The binder covers a largely helical surface of a DUF2203 family protein from the Nitrospinae/Tectomicrobia group. Leucines and aromatic rings run along these helices among basic side chains, and the surface continues onto a neighbouring strand and loop that carry acidic groups. The binder is an 87-residue helical miniprotein.

Target sequence: MSKKYFTVEEANRLLPEIIPILRRLMRLHRSISTIAPREVKRLARSRAQNGGSAQGNRYLHDYRQFRSWLLRLQEMGVLLKDVEQGLIDFPHLREGREVYLCWQLGEKGITYWHEIHAGYAGRQPL

Starting binder: DLFDALDGVFDKYLAKAGIKPTSLIRQLRPLVLPVAINPTPEEKEIVSDIIKIFVNNFLDGAGKIGLTKEELEQMAKELIDALEKYN

The two are predicted to dock like this:
Amino acid sequence: MSKKYFTVEEANRLLPEIIPILRRLMRLHRSISTIAPREVKRLARSRAQNGGSAQGNRYLHDYRQFRSWLLRLQEMGVLLKDVEQGLIDFPHLREGREVYLCWQLGEKGITYWHEIHAGYAGRQPL
Amino acid sequence: DLFDALDGVFDKYLAKAGIKPTSLIRQLRPLVLPVAINPTPEEKEIVSDIIKIFVNNFLDGAGKIGLTKEELEQMAKELIDALEKYN
């Protein structure tokens, strides 16, 4: 399948759907990040000894949800670049060249682009 | 240490691109740490899928002399193996 390229208008139209997905990903990333290694080990030992409780594996639920929401963004053709900063890119053609439209959670709409290799630091106004 | 092991895997697969994967490692580190200790097969599969998506997004548009699907799968496996070694 060929790669999808977004116009500015198409990317802006997707933002209302993307925002809640991105907030969920950021929340799940924080939830998983707070699990200390000792706590994970304790939960794994408890499951092995007690035959596993359906309620005993909250972190696995978070992993399943995190993967699911990531796959949803991938299906939309949207590139999650930094889950901690809420940063996404959209493939875009600018004067016949492939670039990224760049958007960070909290920005009102798509107003920046950058060269593929330049990243957020190299972003320029549209 | 763990950073050196991860850098070794990234260098093996990403050396051609000249890319420093610091942001990628920062984001992945908390996701993989909980499964470094005796993960179940499902946990390995989920974390492997997550790593592949993050790596693919990191590499997308890099002018792709890119990793094949098989190379991405092997890279993800090697990252998980390195983490299990340093649990």
């Amino acid at each position: 399948m060929s790669k999808k390229y977004f116009t500015v208008e198409e990317a802006n139209r997707l933002l209302p759907e993307i925002i809640p997905i991105l907030r969920r990903l950021m929340r799940l990333h924080r939830s998983i990040s707070t699990i200390a290694p000792r706590e994970v080990k304790r939960l794994a030992r408890s499951r092995a000894q007690n035959g596993g409780s359906a309620q005993g594996n909250r972190y696995l639920h978070d992993y399943r949800q995190f993967r699911s929401w990531l796959l949803r963004l991938q299906e939309m053709g949207v590139l999650l670049k930094d889950v901690e900063q809420g940063l996404i890119d959209f493939p875009h053609l600018r004067e016949g060249r492939e670039v990224y439209l760049c958007w960070q959670l909290g920005e009102k709409g798509i107003t920046y682009w950058h060269e593929i290799h330049a990243g957020y630091a190299g972003r320029q106004p549209l | 240490d763990l950073f050196d092991a991860l850098d070794g895997v990234f260098d093996k697969y990403l050396a051609k691109a000249g890319i420093k994967p610091t942001s990628l490692i920062r984001q992945l580190r908390p996701l993989v740490l909980p499964v470094a200790i005796n993960p179940t097969p499902e946990e390995k599969e989920i974390v492997s899928d997550i790593i592949k998506i993050f790596v693919n997004n990191f590499l997308d548009g890099a002018g792709k002399i890119g990793l094949t699907k098989e190379e991405l799968e092997q890279m993800a496996k090697e990252l998980i193996d390195a983490l299990e070694k340093y649990n």

Every structure and outcome here is a computed prediction, and none comes from a laboratory assay. Each variant applies its swaps to the current lead, the best design so far, and is compared with it. Swaps always refer to binder residues.

## Variant 1: N87S

What happens when the binder's last residue shrinks from asparagine to serine?

Prediction: N87S is expected to be harmless, with no clear benefit. Neither side chain makes steady contact with the target, so there is little to gain or lose. Elsewhere the binder's T40 comes to rest against target R47, but the starting design remains the current lead.

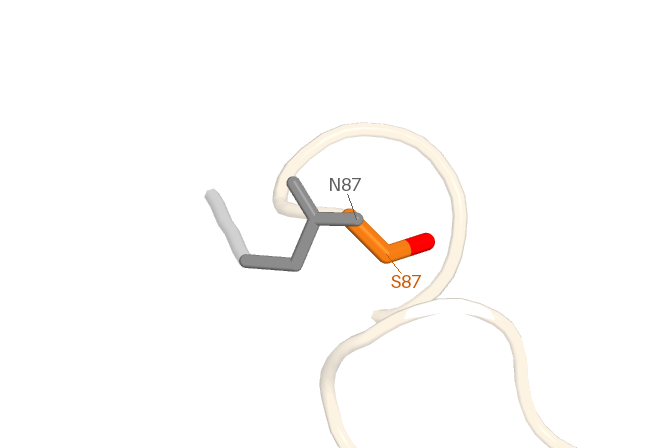
The N87S site, with no target residue close enough to draw; close-ups show the old side chain in gray, the new one in orange and target residues in blue. Here and below, any dashes link polar atoms that lie close in one sampled model; only those that persist from model to model count as bonds in the text.

## Variant 2: V47H and G61Y

How does the binder respond to new rings at V47, in its third helix, and G61, in the following loop?

Prediction: The pair is expected to hurt. V47 packs against target Y63, which histidine only grazes. Y61 reaches target I116, but the glycine's backbone hydrogen bond to target Y100 disappears. A new salt bridge from binder K64 to target E98 does not make up the difference. A polar ring may suit Y63 poorly, or the loop may need glycine's flexibility; the two swaps cannot be separated here.

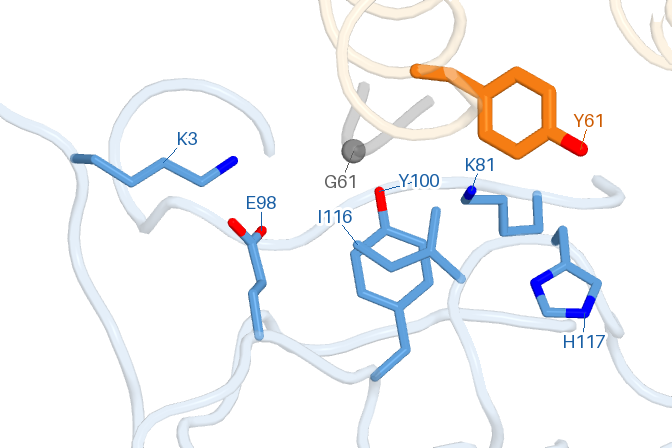
G61Y with target K3, K81, E98, Y100, I116 and H117.

## Variant 3: Q27K and I50F

What follows from a positive charge at Q27 in the second helix, together with a bulkier side chain at I50 in the third?

Prediction: Predicted affinity decreases sharply. Q27 hydrogen bonds to the backbone of target K81 and V83, and its own backbone bonds to target H29. Lysine exchanges this network for a salt bridge with target D82. F50 keeps the isoleucine's contacts with target F66, R67 and L70 and adds Y63, but the binder shifts, and its R26 loses its salt bridges. Lost hydrogen bonds, an oversized ring or both could be responsible.

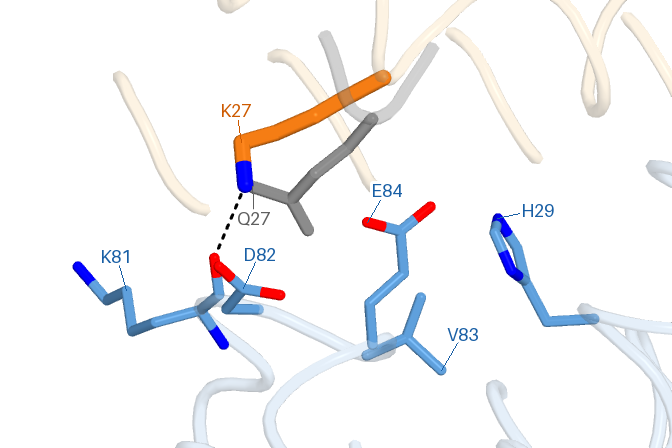
Q27K with target H29, K81, D82, V83 and E84.

## Variant 4: D49N

Does it matter whether D49, in the third helix, carries a charge?

Prediction: With D49N, predicted binding is essentially unchanged. The aspartate forms a salt bridge with target R67, and the similarly shaped asparagine keeps the packing and forms a hydrogen bond instead. A neutral polar partner appears to be enough for this arginine. The current lead keeps D49.

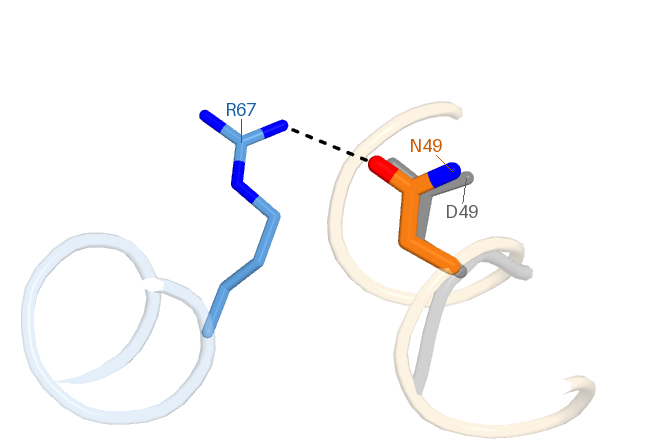
D49N with target R67.

## Variant 5: R26V and E45D

What comes of shortening R26 in the second helix to valine and E45 in the third to aspartate?

Prediction: The modelled interface neither improves nor deteriorates. R26 forms salt bridges with target D82 and E84, whereas valine merely brushes E84. Position 45 only skims target R67 with either acid. These salt bridges seem dispensable, perhaps because water competes well for exposed charges. Neither swap is kept.

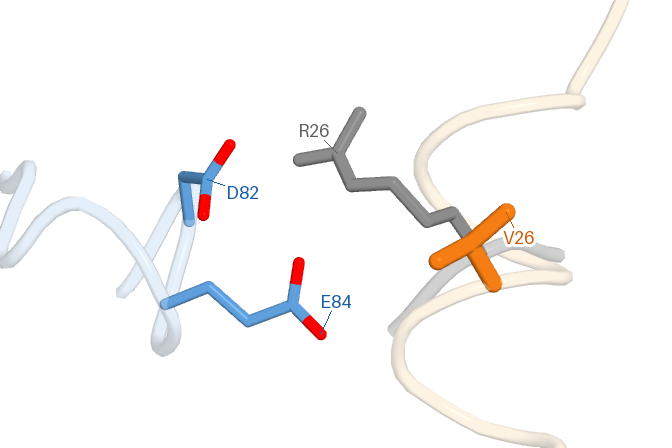
R26V with target D82 and E84.

## Variant 6: P34Y

What does a tyrosine do in place of the second helix's P34?

Prediction: P34Y is predicted to be harmless but no improvement. Proline packs against target I35 and Y63. Tyrosine keeps Y63, reaches L43, G56 and Y59, and hydrogen bonds to the backbone of G56. Meanwhile binder V35 loses its packing with target Y63, and binder E42 with target L60, so gains and losses may cancel. The proline stays.

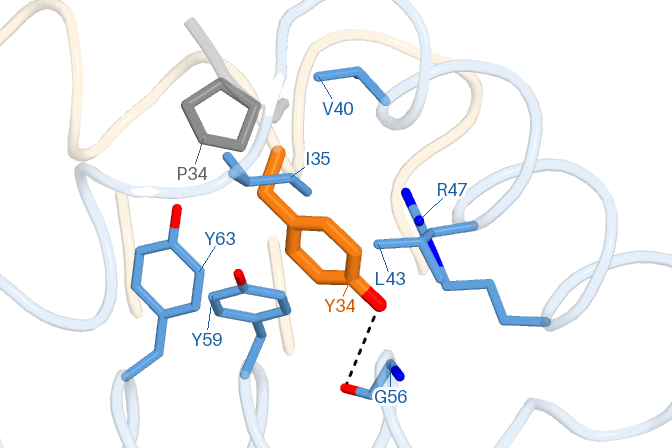
P34Y with target I35, V40, L43, R47, G56, Y59 and Y63.

## Variant 7: I37F and I53F

How do phenylalanines compare with I37 in the second helix and I53 in the third?

Prediction: Predicted affinity holds about level. Position 37 moves from target K41 to V40 and A44, while position 53 keeps target L70 and L71 and adds Q74. Both sites stay hydrophobic and seem to have room for a ring, though the added bulk brings no net benefit. The current lead is unchanged.

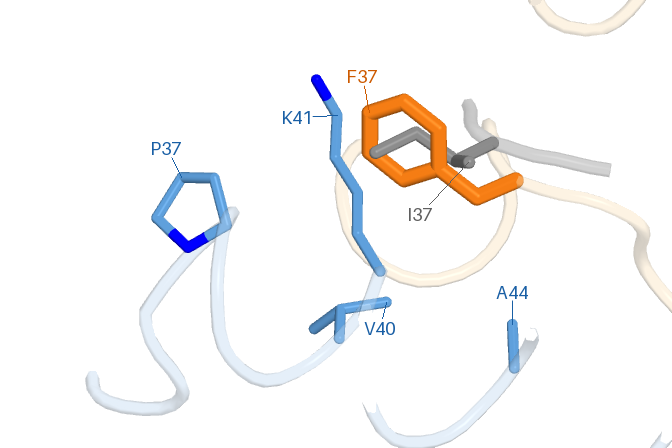
I37F with target P37, V40, K41 and A44.

## Variant 8: I37E and N57D

What is the effect of acids at I37 and at N57, near the end of the third helix?

Prediction: The pair is expected to hurt badly. The complex cannot be modelled with confidence, so the new contacts are unknown. In the current lead, I37 rests on target K41, while N57 packs against target L79 and hydrogen bonds to the backbone of L80. Aspartate lacks asparagine's donor group and could repel a backbone carbonyl, and glutamate removes a hydrophobic contact. Either explanation is plausible, and neither swap is kept.

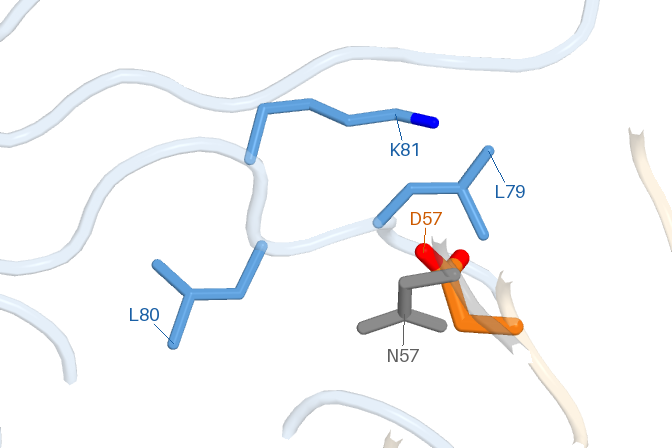
The N57D site with target L79, L80 and K81.

## Variant 9: N38A

What changes when N38, in the loop between the second and third helices, becomes alanine?

Prediction: The modelled interface improves. Asparagine has no steady partner, whereas alanine packs against target R47 and L60. A small nonpolar side chain may let the loop settle closer without burying an unpaired amide. Other contacts rearrange too: binder F3 reaches target P37, while binder R26 loses its salt bridge to target D82. This variant becomes the current lead.

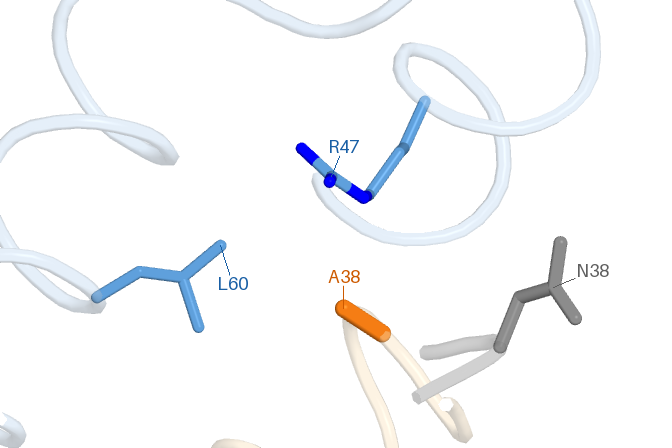
N38A with target R47 and L60.

## Variant 10: N87S

What does the terminal serine do now that A38 is in place?

Prediction: This time predicted binding is weaker. In the current lead, N87 lightly touches target K41 and A44, and serine makes no steady contact. That small loss may contribute, though it is a thin explanation. The same swap is neutral in the starting design, so its effect appears to depend on context. N87 stays for this round.

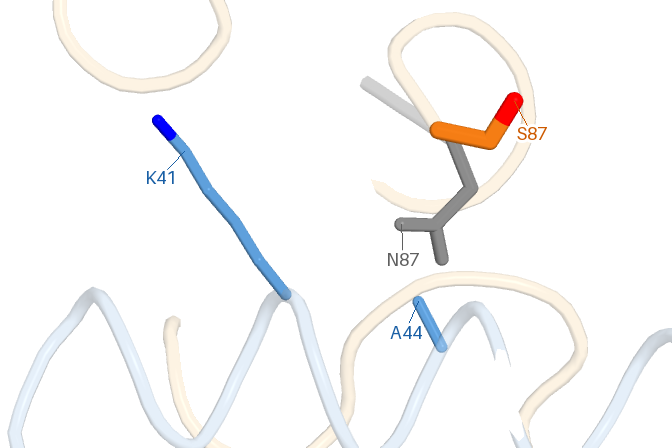
N87S with target K41 and A44.

## Variant 11: L33F and I37H

How does the second helix fare with phenylalanine at L33 and histidine at I37?

Prediction: The combination is predicted to be harmful. In the current lead, L33 packs against target V40 and I37 against target L43. F33 turns to target P37, which binder F3 no longer touches, and H37 finds no steady partner. Together with the earlier variants, this suggests that position 37 prefers a hydrophobic side chain, although it is never changed alone. Both swaps are dropped.

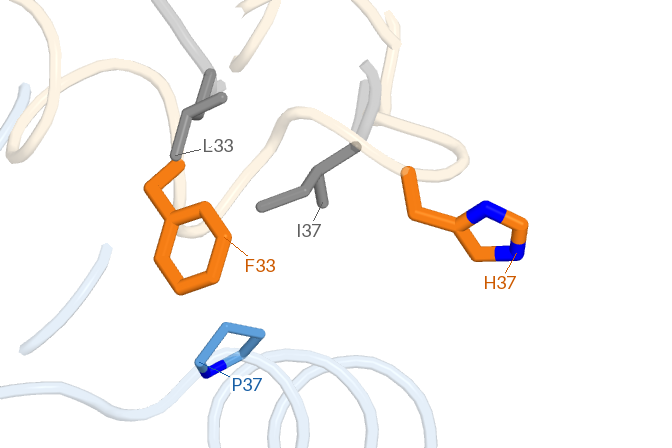
I37H and L33F with target P37.

## Variant 12: K20R

Does exchanging one basic residue for another at loop position K20 make a difference?

Prediction: K20R is expected neither to help nor to hurt. The charge is preserved and neither residue makes lasting contact with the target, so the current lead stands.

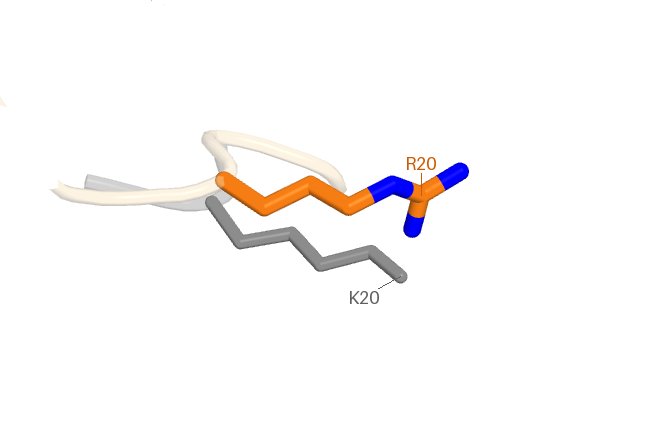
The K20R site, with no target residue close enough to draw.

## Variant 13: Q27E

What happens when Q27 keeps its shape but takes on a negative charge?

Prediction: The modelled interface deteriorates severely. Glutamate still hydrogen bonds to the backbone of target V83, but the link to H29 is lost and a negative charge now sits beside target D82. Repulsion is a likely contributor, and this lone swap shows that position 27 is sensitive. Since the lysine variant also fares badly, a neutral amide that both donates and accepts hydrogen bonds may be what suits the site. Q27 stays.

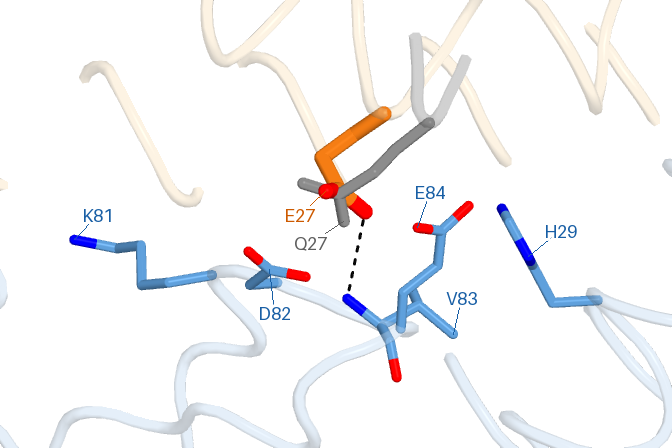
Q27E with target H29, K81, D82, V83 and E84.

## Variant 14: E43A and N87S

What results from trimming E43, in the third helix, to alanine alongside the terminal serine?

Prediction: Predicted affinity increases. E43 gives up a salt bridge with target R64, and alanine only brushes target L60. S87 again has no steady contact. Elsewhere, binder R26 regains target D82, and binder Q27 recovers its hydrogen bond to the backbone of target K81.

Because N87S alone is predicted to hurt this same lead, the comparison points to E43A as the helpful swap, at least when S87 is present. Removing a long acid may let the binder seat better while its E42 remains available to target R64, but the local contacts do not establish this. Both swaps pass into the current lead.

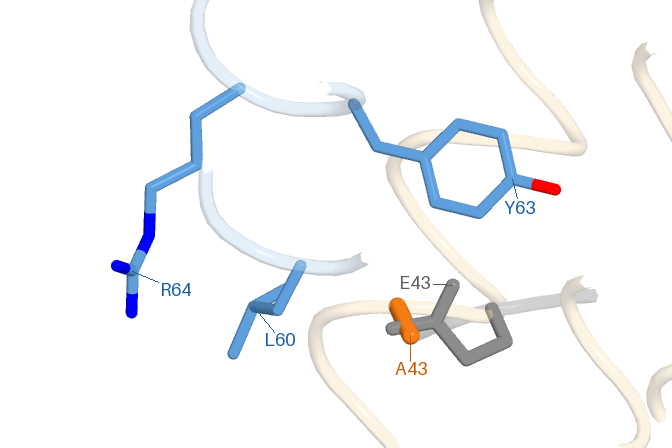
E43A with target L60, Y63 and R64.

## Variant 15: E71D and D81E

What if two acids in the binder's fourth helix trade lengths?

Prediction: Predicted binding is much weaker. Neither position makes steady contact with the target before or after, yet binder V35 loses its backbone hydrogen bond to target Y63, and binder I37 comes away from target V40 and Y59. The contacts do not explain how these swaps cause so large a drop. An effect on the binder's own fold is possible, since aspartate is less at home in helices than glutamate. Neither swap is kept.

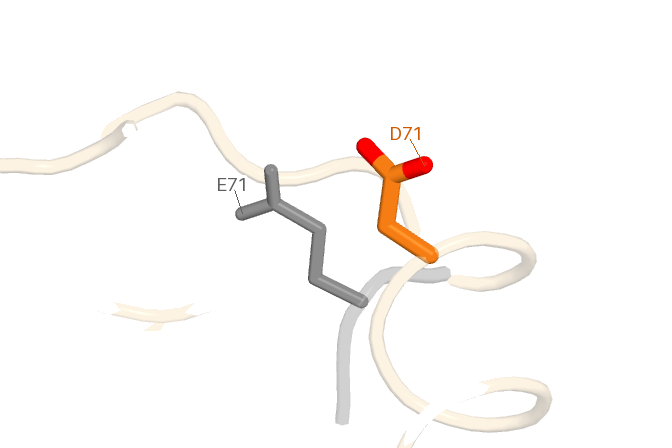
The E71D site, with no target residue close enough to draw.

## Variant 16: D60K

What does reversing the charge at D60, in the loop after the third helix, do?

Prediction: D60K is expected to hurt. Aspartate forms a salt bridge with target K3, though it also lies near the like-charged target E98. Lysine packs against target L79 and makes a backbone hydrogen bond to Y100, but the salt bridge goes, as does the bond from binder N57's backbone to target K81. The pairing with K3 seems worth more than relief from E98, and D60 stays.

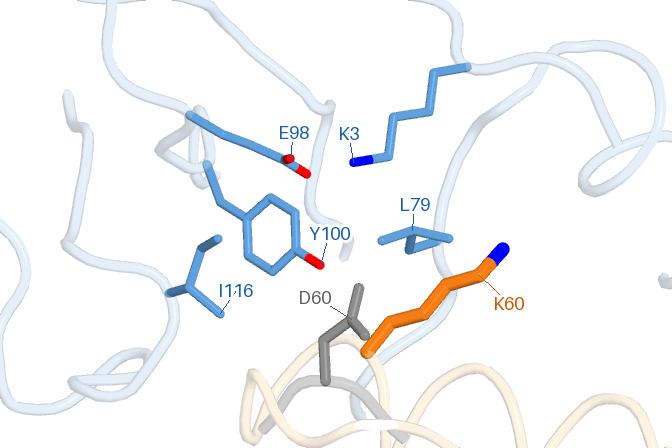
D60K with target K3, L79, E98, Y100 and I116.

## The resulting design

The best design overall is variant 14, which carries N38A, E43A and N87S. Its predicted binding is far stronger than that of the starting design, and its interface is modelled with confidence.

Final binder: DLFDALDGVFDKYLAKAGIKPTSLIRQLRPLVLPVAIAPTPEAKEIVSDIIKIFVNNFLDGAGKIGLTKEELEQMAKELIDALEKYS

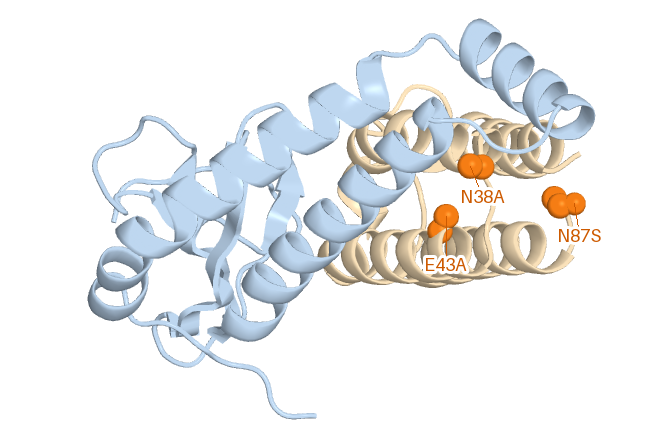
The final complex, with the target in pale blue, the binder in pale orange and the side chains that differ from the start as orange spheres.

## What this target wants

The predictions favor a hydrophobic core over target Y63, F66, L70 and L71, supplied by binder L31, V35, I46, V47, I50, I53 and F54. Binder F3, P34 and I37 extend it toward target I32, V40, L43 and Y59. Aromatic rings are tolerated at 34, 37 and 53 without a gain, while variants with H47, F50 or a polar residue at 37 fare worse, always alongside another swap.

Along the target's strand and loop from L79 to V83, the models favor neutral amides that bond to the backbone: Q27 most clearly, and probably N57. They also favor an acid at 60 facing target K3, with glycine the safer choice at 61, and small alanines at 38 and 43. The salt bridges from R26 and D49 appear optional.

The main changes the predictions argue against are a charge at 27, especially an acid beside target D82, and a lysine at 60. They also discourage assuming that conservative swaps away from the interface are free, as E71D with D81E illustrates.